A nanobody against the molybdopterin synthase sulfur carrier subunit

The target is the bacterial molybdopterin synthase sulfur carrier subunit.

Target sequence: MRVTVKLFATFRDGRFKVEEWDLPEESRLMDVLQPLNIKPKEVAICLVNGRNVNEQHVLKDGDTIALFPPVGGG

Starting nanobody: QWQLVESGGGLVQAGGSLRLSCTASGFTGILDKMGWYRQTAGNEREWVAFINKGGNPNYADSVKGRFTISRDNAKNTVYLQMNSLKPEDTAVYYCAAYYFGRRITFHWGQGTPVTVSS

All structures and binding outcomes here are a computer model's predictions about the interface, not measurements.

The first candidate makes two changes in the binder's CDR3 loop, I104V and T105V (numbering runs sequentially along each chain). Ile104 rests against target Trp21 and forms a backbone hydrogen bond with target Asp22, which Thr105 only grazes. The prediction comes out about level, and the starting sequence remains the working design. The valines keep these contacts, although binder Arg103 loses its salt bridge to target Glu20. A slightly smaller aliphatic side chain seems acceptable at 104.

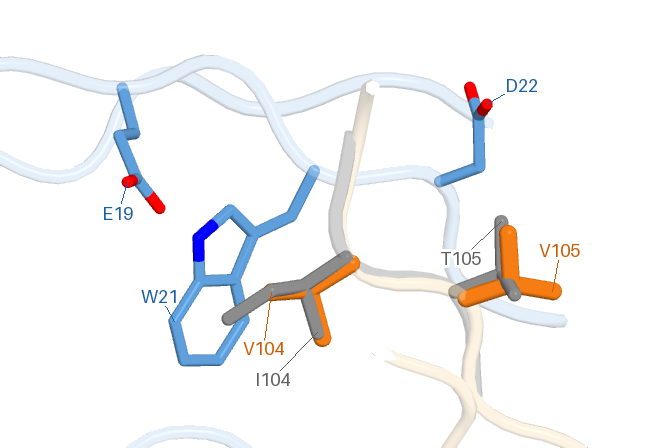
I104V and T105V beside target Glu19, Trp21 and Asp22, with old side chains in gray, new ones in orange and target residues in blue. Each close-up shows one of several predicted models, with close polar atoms joined by dashes; a bond that most other predictions lack is treated as absent in the text.

Y99D replaces a CDR3 tyrosine that has no lasting contact with the target. The candidate comes out behind in the prediction and is set aside. The model finds no reliable placement for it, and the contacts do not explain why.

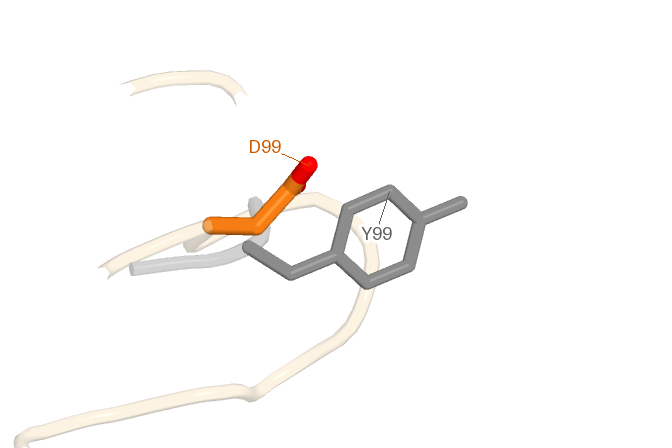
Y99D laid onto the working design's pose, with no target residue near enough to draw.

F106K alters a CDR3 phenylalanine that lies against target Leu23, Pro24 and Asp31 and pairs its backbone with that of target Asp22. In the prediction this candidate falls behind, with no dependable binding pose. A charged lysine is probably a poor partner for the nonpolar leucine and proline.

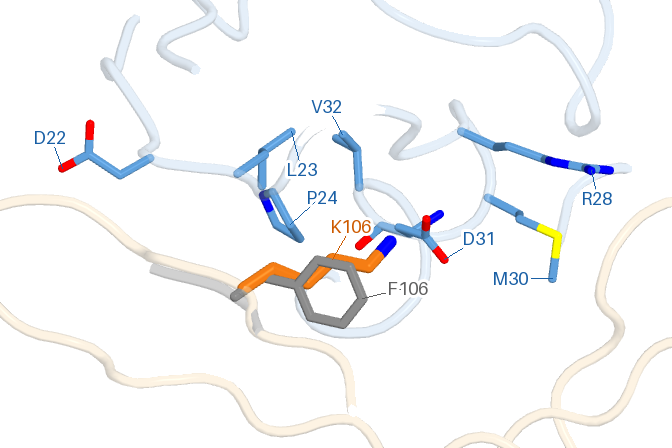
F106K laid onto the working design's pose, near target Asp22, Leu23, Pro24 and Asp31.

The next candidate combines D32N in CDR1 with N52D and N58D in CDR2. None of the original residues touches the target consistently. It comes out ahead in the prediction and becomes the working design. Asp58 forms a salt bridge with Lys39 in a target loop, while Asn32 and Asp52 make no steady contact. The new charge pair is a plausible cause, but its effect cannot be separated from those of the other two changes.

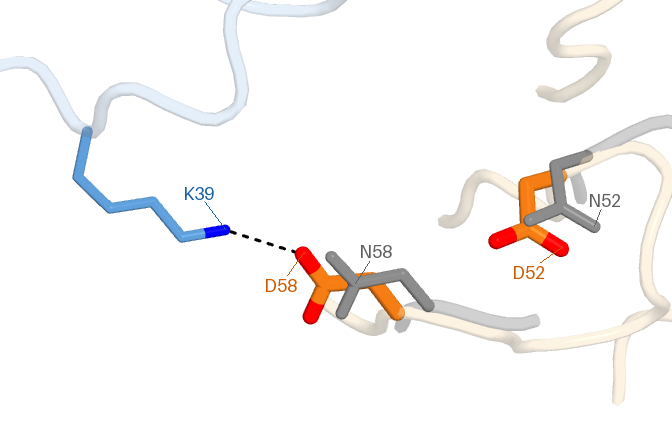
N58D and N52D, shown with target Lys39.

Y99D now returns together with F106L. Tyr99 has no regular target partner, whereas Phe106 covers target Leu23, Pro24 and Asp31. The prediction puts the pair ahead, and both changes join the working design. Leu106 gives up Leu23 but keeps the other packing and the backbone bond to target Asp22; Asp99 makes no steady contact. Leucine may suit this patch as a more compact nonpolar group. Since Y99D alone fell behind earlier, F106L is a tempting explanation, but it is never tested alone and the background has changed.

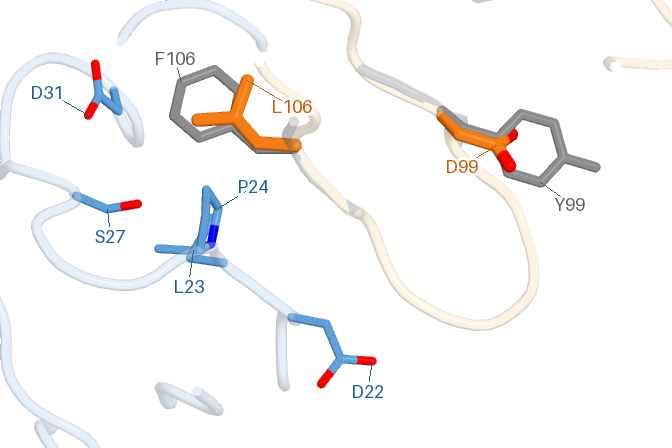
F106L and Y99D, shown with target Asp22, Leu23, Pro24, Ser27 and Asp31.

F100D replaces a CDR3 ring that sits against Pro35, in a helical part of the target. This candidate comes out behind. Asp100 finds no lasting partner, and binder Arg103 stops packing against target Arg2, though binder Trp47 gains contact with target Lys39. Aromatic rings pack well against proline, and a small carboxylate probably cannot stand in for one.

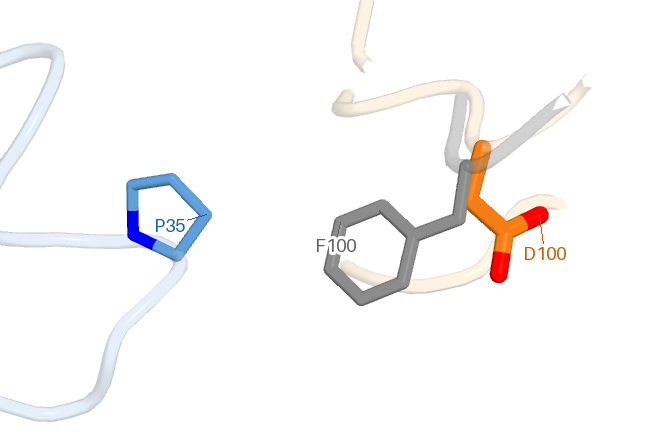
F100D beside target Pro35.

L106V shortens the binder leucine that touches target Pro24 and Asp31 and bonds to the backbone of target Asp22. The working design stays ahead in the prediction. Val106 touches target Leu23 and Pro24 but loses Asp31 and the backbone bond. Binder Tyr37 also parts from target Met30 and Asp31, while binder Trp47 meets target Lys39. Valine, shorter and branched next to the backbone, may seat the loop less well.

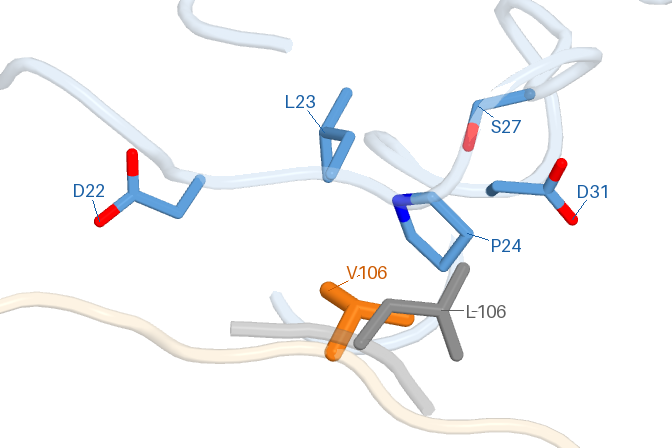
L106V among target Asp22, Leu23, Pro24, Ser27 and Asp31.

In CDR2, F50A removes a ring that leans on Gln34 of the target helix. The result is behind in the prediction. Ala50 hardly reaches Gln34, and binder Lys33 loses a hydrogen bond to that residue. Framework contacts shift too: binder Trp47 meets Gln34, and binder Glu44 pairs with target Arg28, but Tyr37 and Asn43 each give up an interaction. The rearrangement apparently fails to make up for the missing bulk.

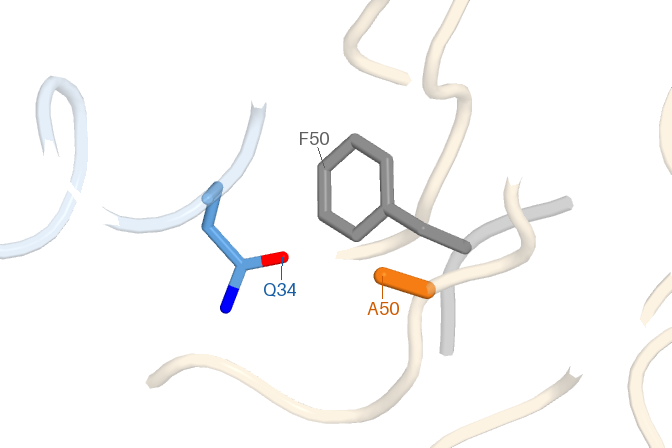
F50A beside target Gln34.

G54Y puts a tyrosine in place of a CDR2 glycine with no steady target contact. The candidate comes out ahead and is carried forward as the working design. Tyr54 has no steady contact either. Elsewhere, binder Arg103 gains packing on target Asp22 and binder Trp108 on target Asp31, while binder Tyr37 lets go of Asp31 and Leu106 loses its backbone bond to Asp22. The effect may be indirect, and this exchange of contacts does not clearly explain it.

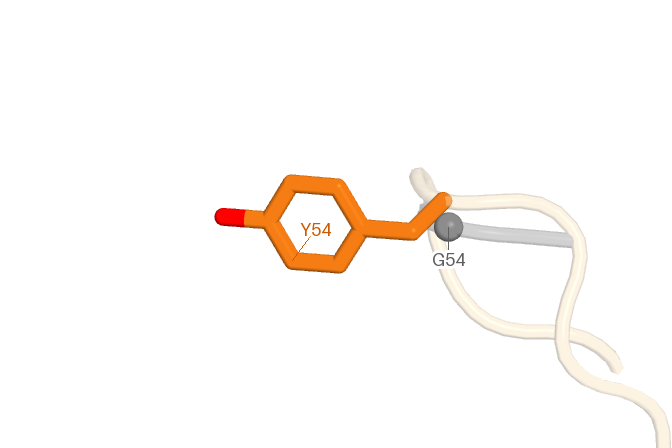
G54Y, with no target residue close enough to show.

K33S changes a CDR1 lysine that hydrogen-bonds to target Asn37 and to the backbone of target Gln34. The prediction places it far behind, and no trustworthy pose emerges. Serine is probably too short to reach these partners, and it lacks lysine's charge.

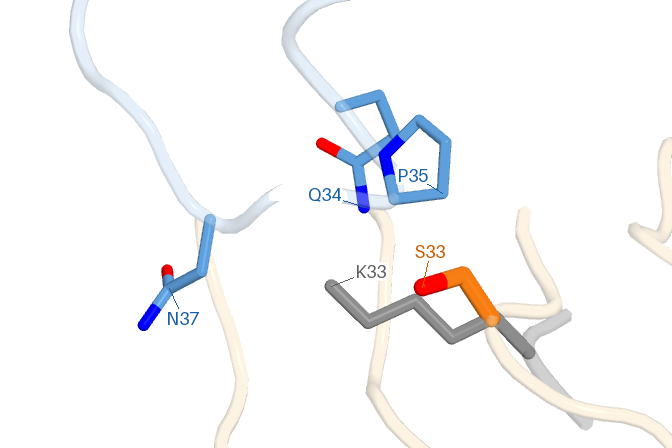
K33S with target Gln34, Pro35 and Asn37.

Three CDR3 changes come together in R103Q, I104F and L106M. Arg103 forms salt bridges with target Glu20 and Asp22, despite lying against the like-charged target Arg2. Ile104 touches target Trp21, and Leu106 touches target Pro24 and Asp31. This candidate comes out far behind, and the model cannot place it with confidence. Lost charge pairing along the target strand could be responsible, as could extra bulk at 104, but no single change can be blamed.

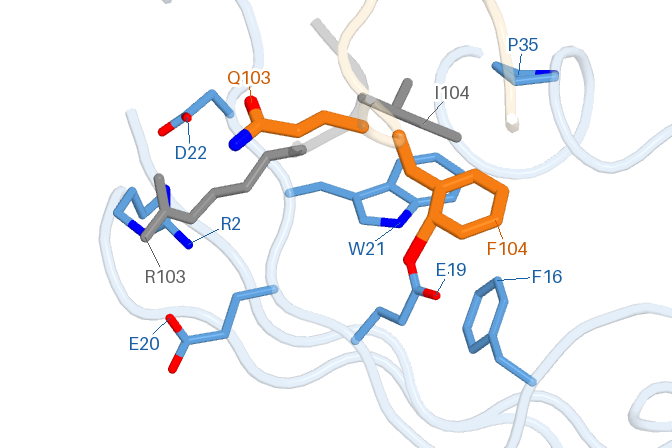
I104F and R103Q near target Arg2, Glu20, Trp21 and Asp22.

Another candidate carries D58Y, Y98N and I104S. Asp58 pairs with target Lys39, and Ile104 lies on target Trp21. Tyr98, in CDR3, packs against target Gln34 and Pro35 and hydrogen-bonds to the backbone of target Asp31. The combination lands far behind in the prediction, without a reliable pose. It removes a charge and two packing side chains at once, so the cost may be shared.

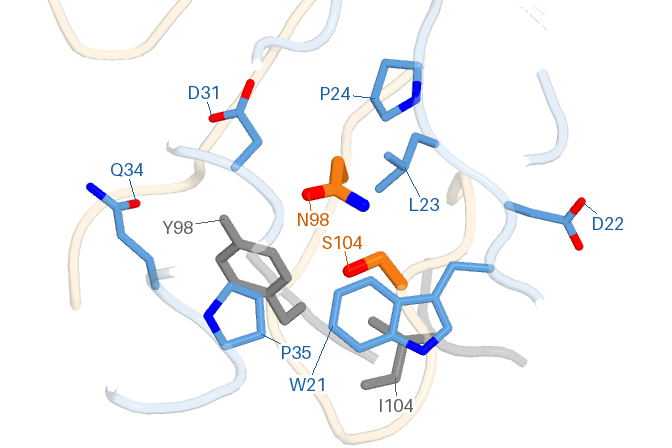
I104S and Y98N near target Trp21, Asp22, Asp31, Gln34 and Pro35.

L31F enlarges a CDR1 residue that has no persistent contact with the target. It comes out behind the working design. Phe31 also lacks a steady partner, and binder Tyr37 regains packing against target Asp31, so the contacts leave this outcome unexplained.

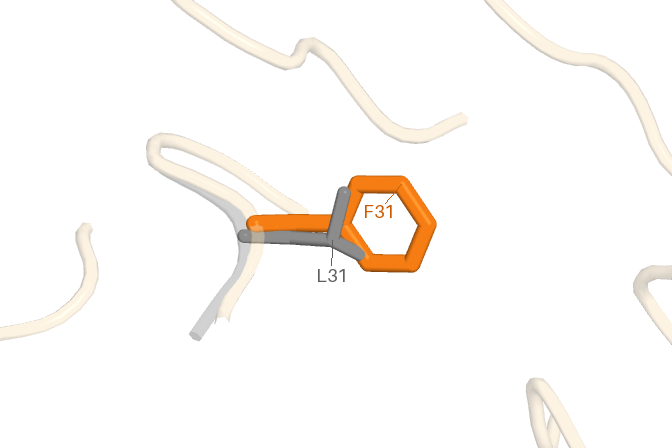
L31F, with no target residue within drawing distance.

I104Y exchanges the CDR3 isoleucine that rests on target Trp21 and bonds to the backbone of target Asp22. In the prediction it falls far behind. Tyr104 keeps both interactions and adds target Phe16, and binder Leu106 gains contacts with target Asp22 and Leu23. However, binder Tyr98 comes off target Gln34, and binder Asn43 loses a hydrogen bond to target Arg28. The larger ring may shift the binder, gaining local contact at the expense of the fit elsewhere.

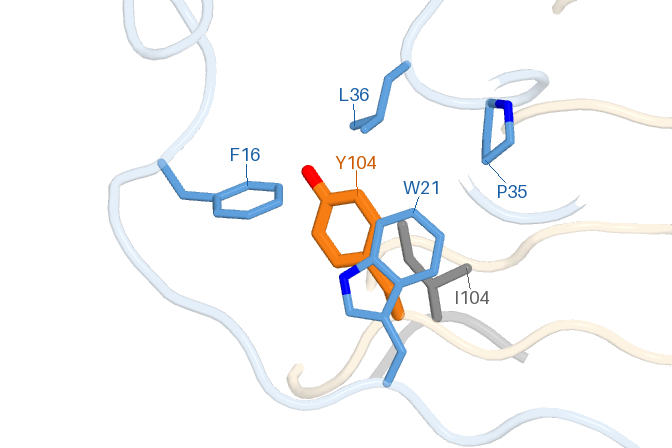
I104Y with target Phe16, Trp21, Pro35 and Leu36.

F50H, R103M and I104Y are then tried together. Phe50 contacts target Gln34, Arg103 pairs with target Glu20 and Asp22, and Ile104 contacts target Trp21. The candidate comes out far behind, with no settled pose. I104Y alone is already very costly, so little can be inferred about the other two changes.

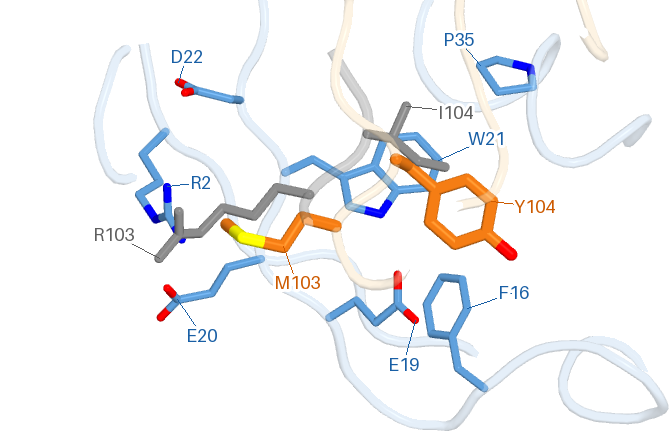
R103M and I104Y near target Arg2, Phe16, Glu20, Trp21 and Asp22.

K33A is combined with two reversions, D52N and D99Y. Of the residues replaced, only Lys33 steadily engages the target, at Gln34 and Asn37. The prediction leaves this candidate far behind and its placement uncertain. Given K33S, loss of the lysine is the likeliest cause, although the reversions may contribute.

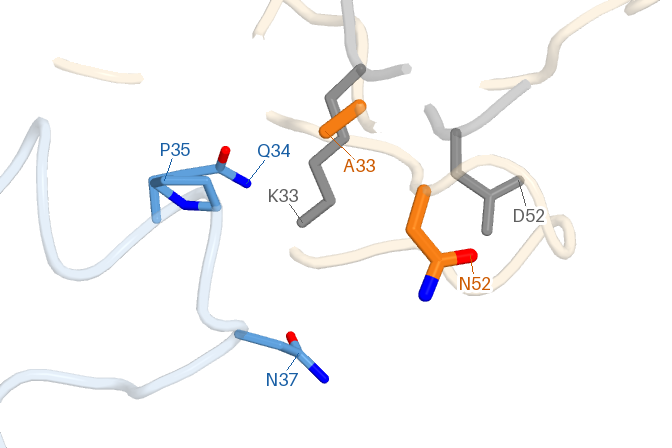
K33A and D52N, shown with target Gln34, Pro35 and Asn37.

K33H puts a histidine in place of the same lysine, the hydrogen-bond donor to target Asn37 and the Gln34 backbone. It comes out far behind, again with no convincing pose. Histidine can donate hydrogen bonds, but like serine and alanine it is shorter than lysine, and it is mostly uncharged. The site appears to need lysine's reach, its charge or both.

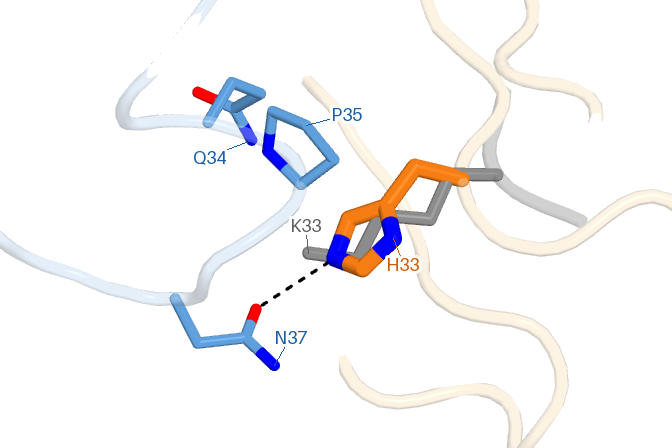
K33H with target Gln34, Pro35 and Asn37.

The best design overall is the working design reached with G54Y, which also carries D32N, N52D, N58D, Y99D and F106L. It comes out far ahead of the start in the prediction, and its interface is modelled with moderate confidence.

Final nanobody: QWQLVESGGGLVQAGGSLRLSCTASGFTGILNKMGWYRQTAGNEREWVAFIDKYGNPDYADSVKGRFTISRDNAKNTVYLQMNSLKPEDTAVYYCAAYDFGRRITLHWGQGTPVTVSS

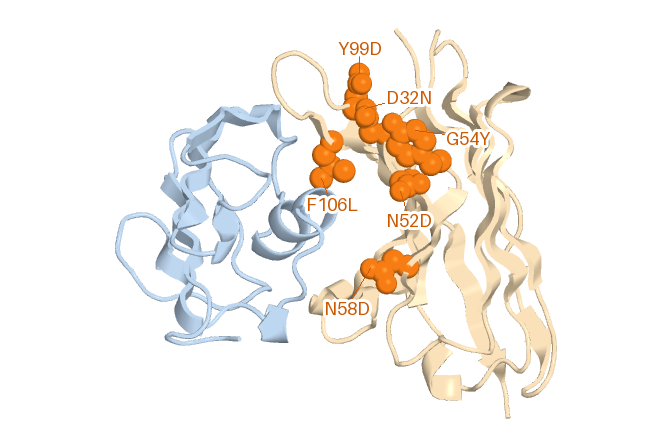
The whole final complex, with the target in pale blue, the binder in pale orange and side chains that differ from the start as orange spheres.

Around target Gln34, Pro35 and Asn37, the predictions favor a binder with lysine at 33 to donate hydrogen bonds and aromatic rings at 50 and 100 for packing. Binder Tyr98 belongs to the same cluster, though it is never changed alone. Along target Glu20 to Pro24, they favor medium-sized aliphatic side chains: isoleucine or perhaps valine at 104, and leucine at 106. Binder Arg103, facing target Glu20 and Asp22, and binder Asp58, facing target Lys39, supply complementary charges, although both are tested only in combined changes. The framework also takes part, notably through the untested Arg45, which pairs with target Asp31.

The predictions disfavor replacing Lys33, trading the ring at 50 or 100 for a small side chain, and placing tyrosine at 104 or lysine or valine at 106. Away from the contacts, they prefer tyrosine to glycine at binder position 54 and leucine to phenylalanine at 31, for reasons the modelled interface does not reveal.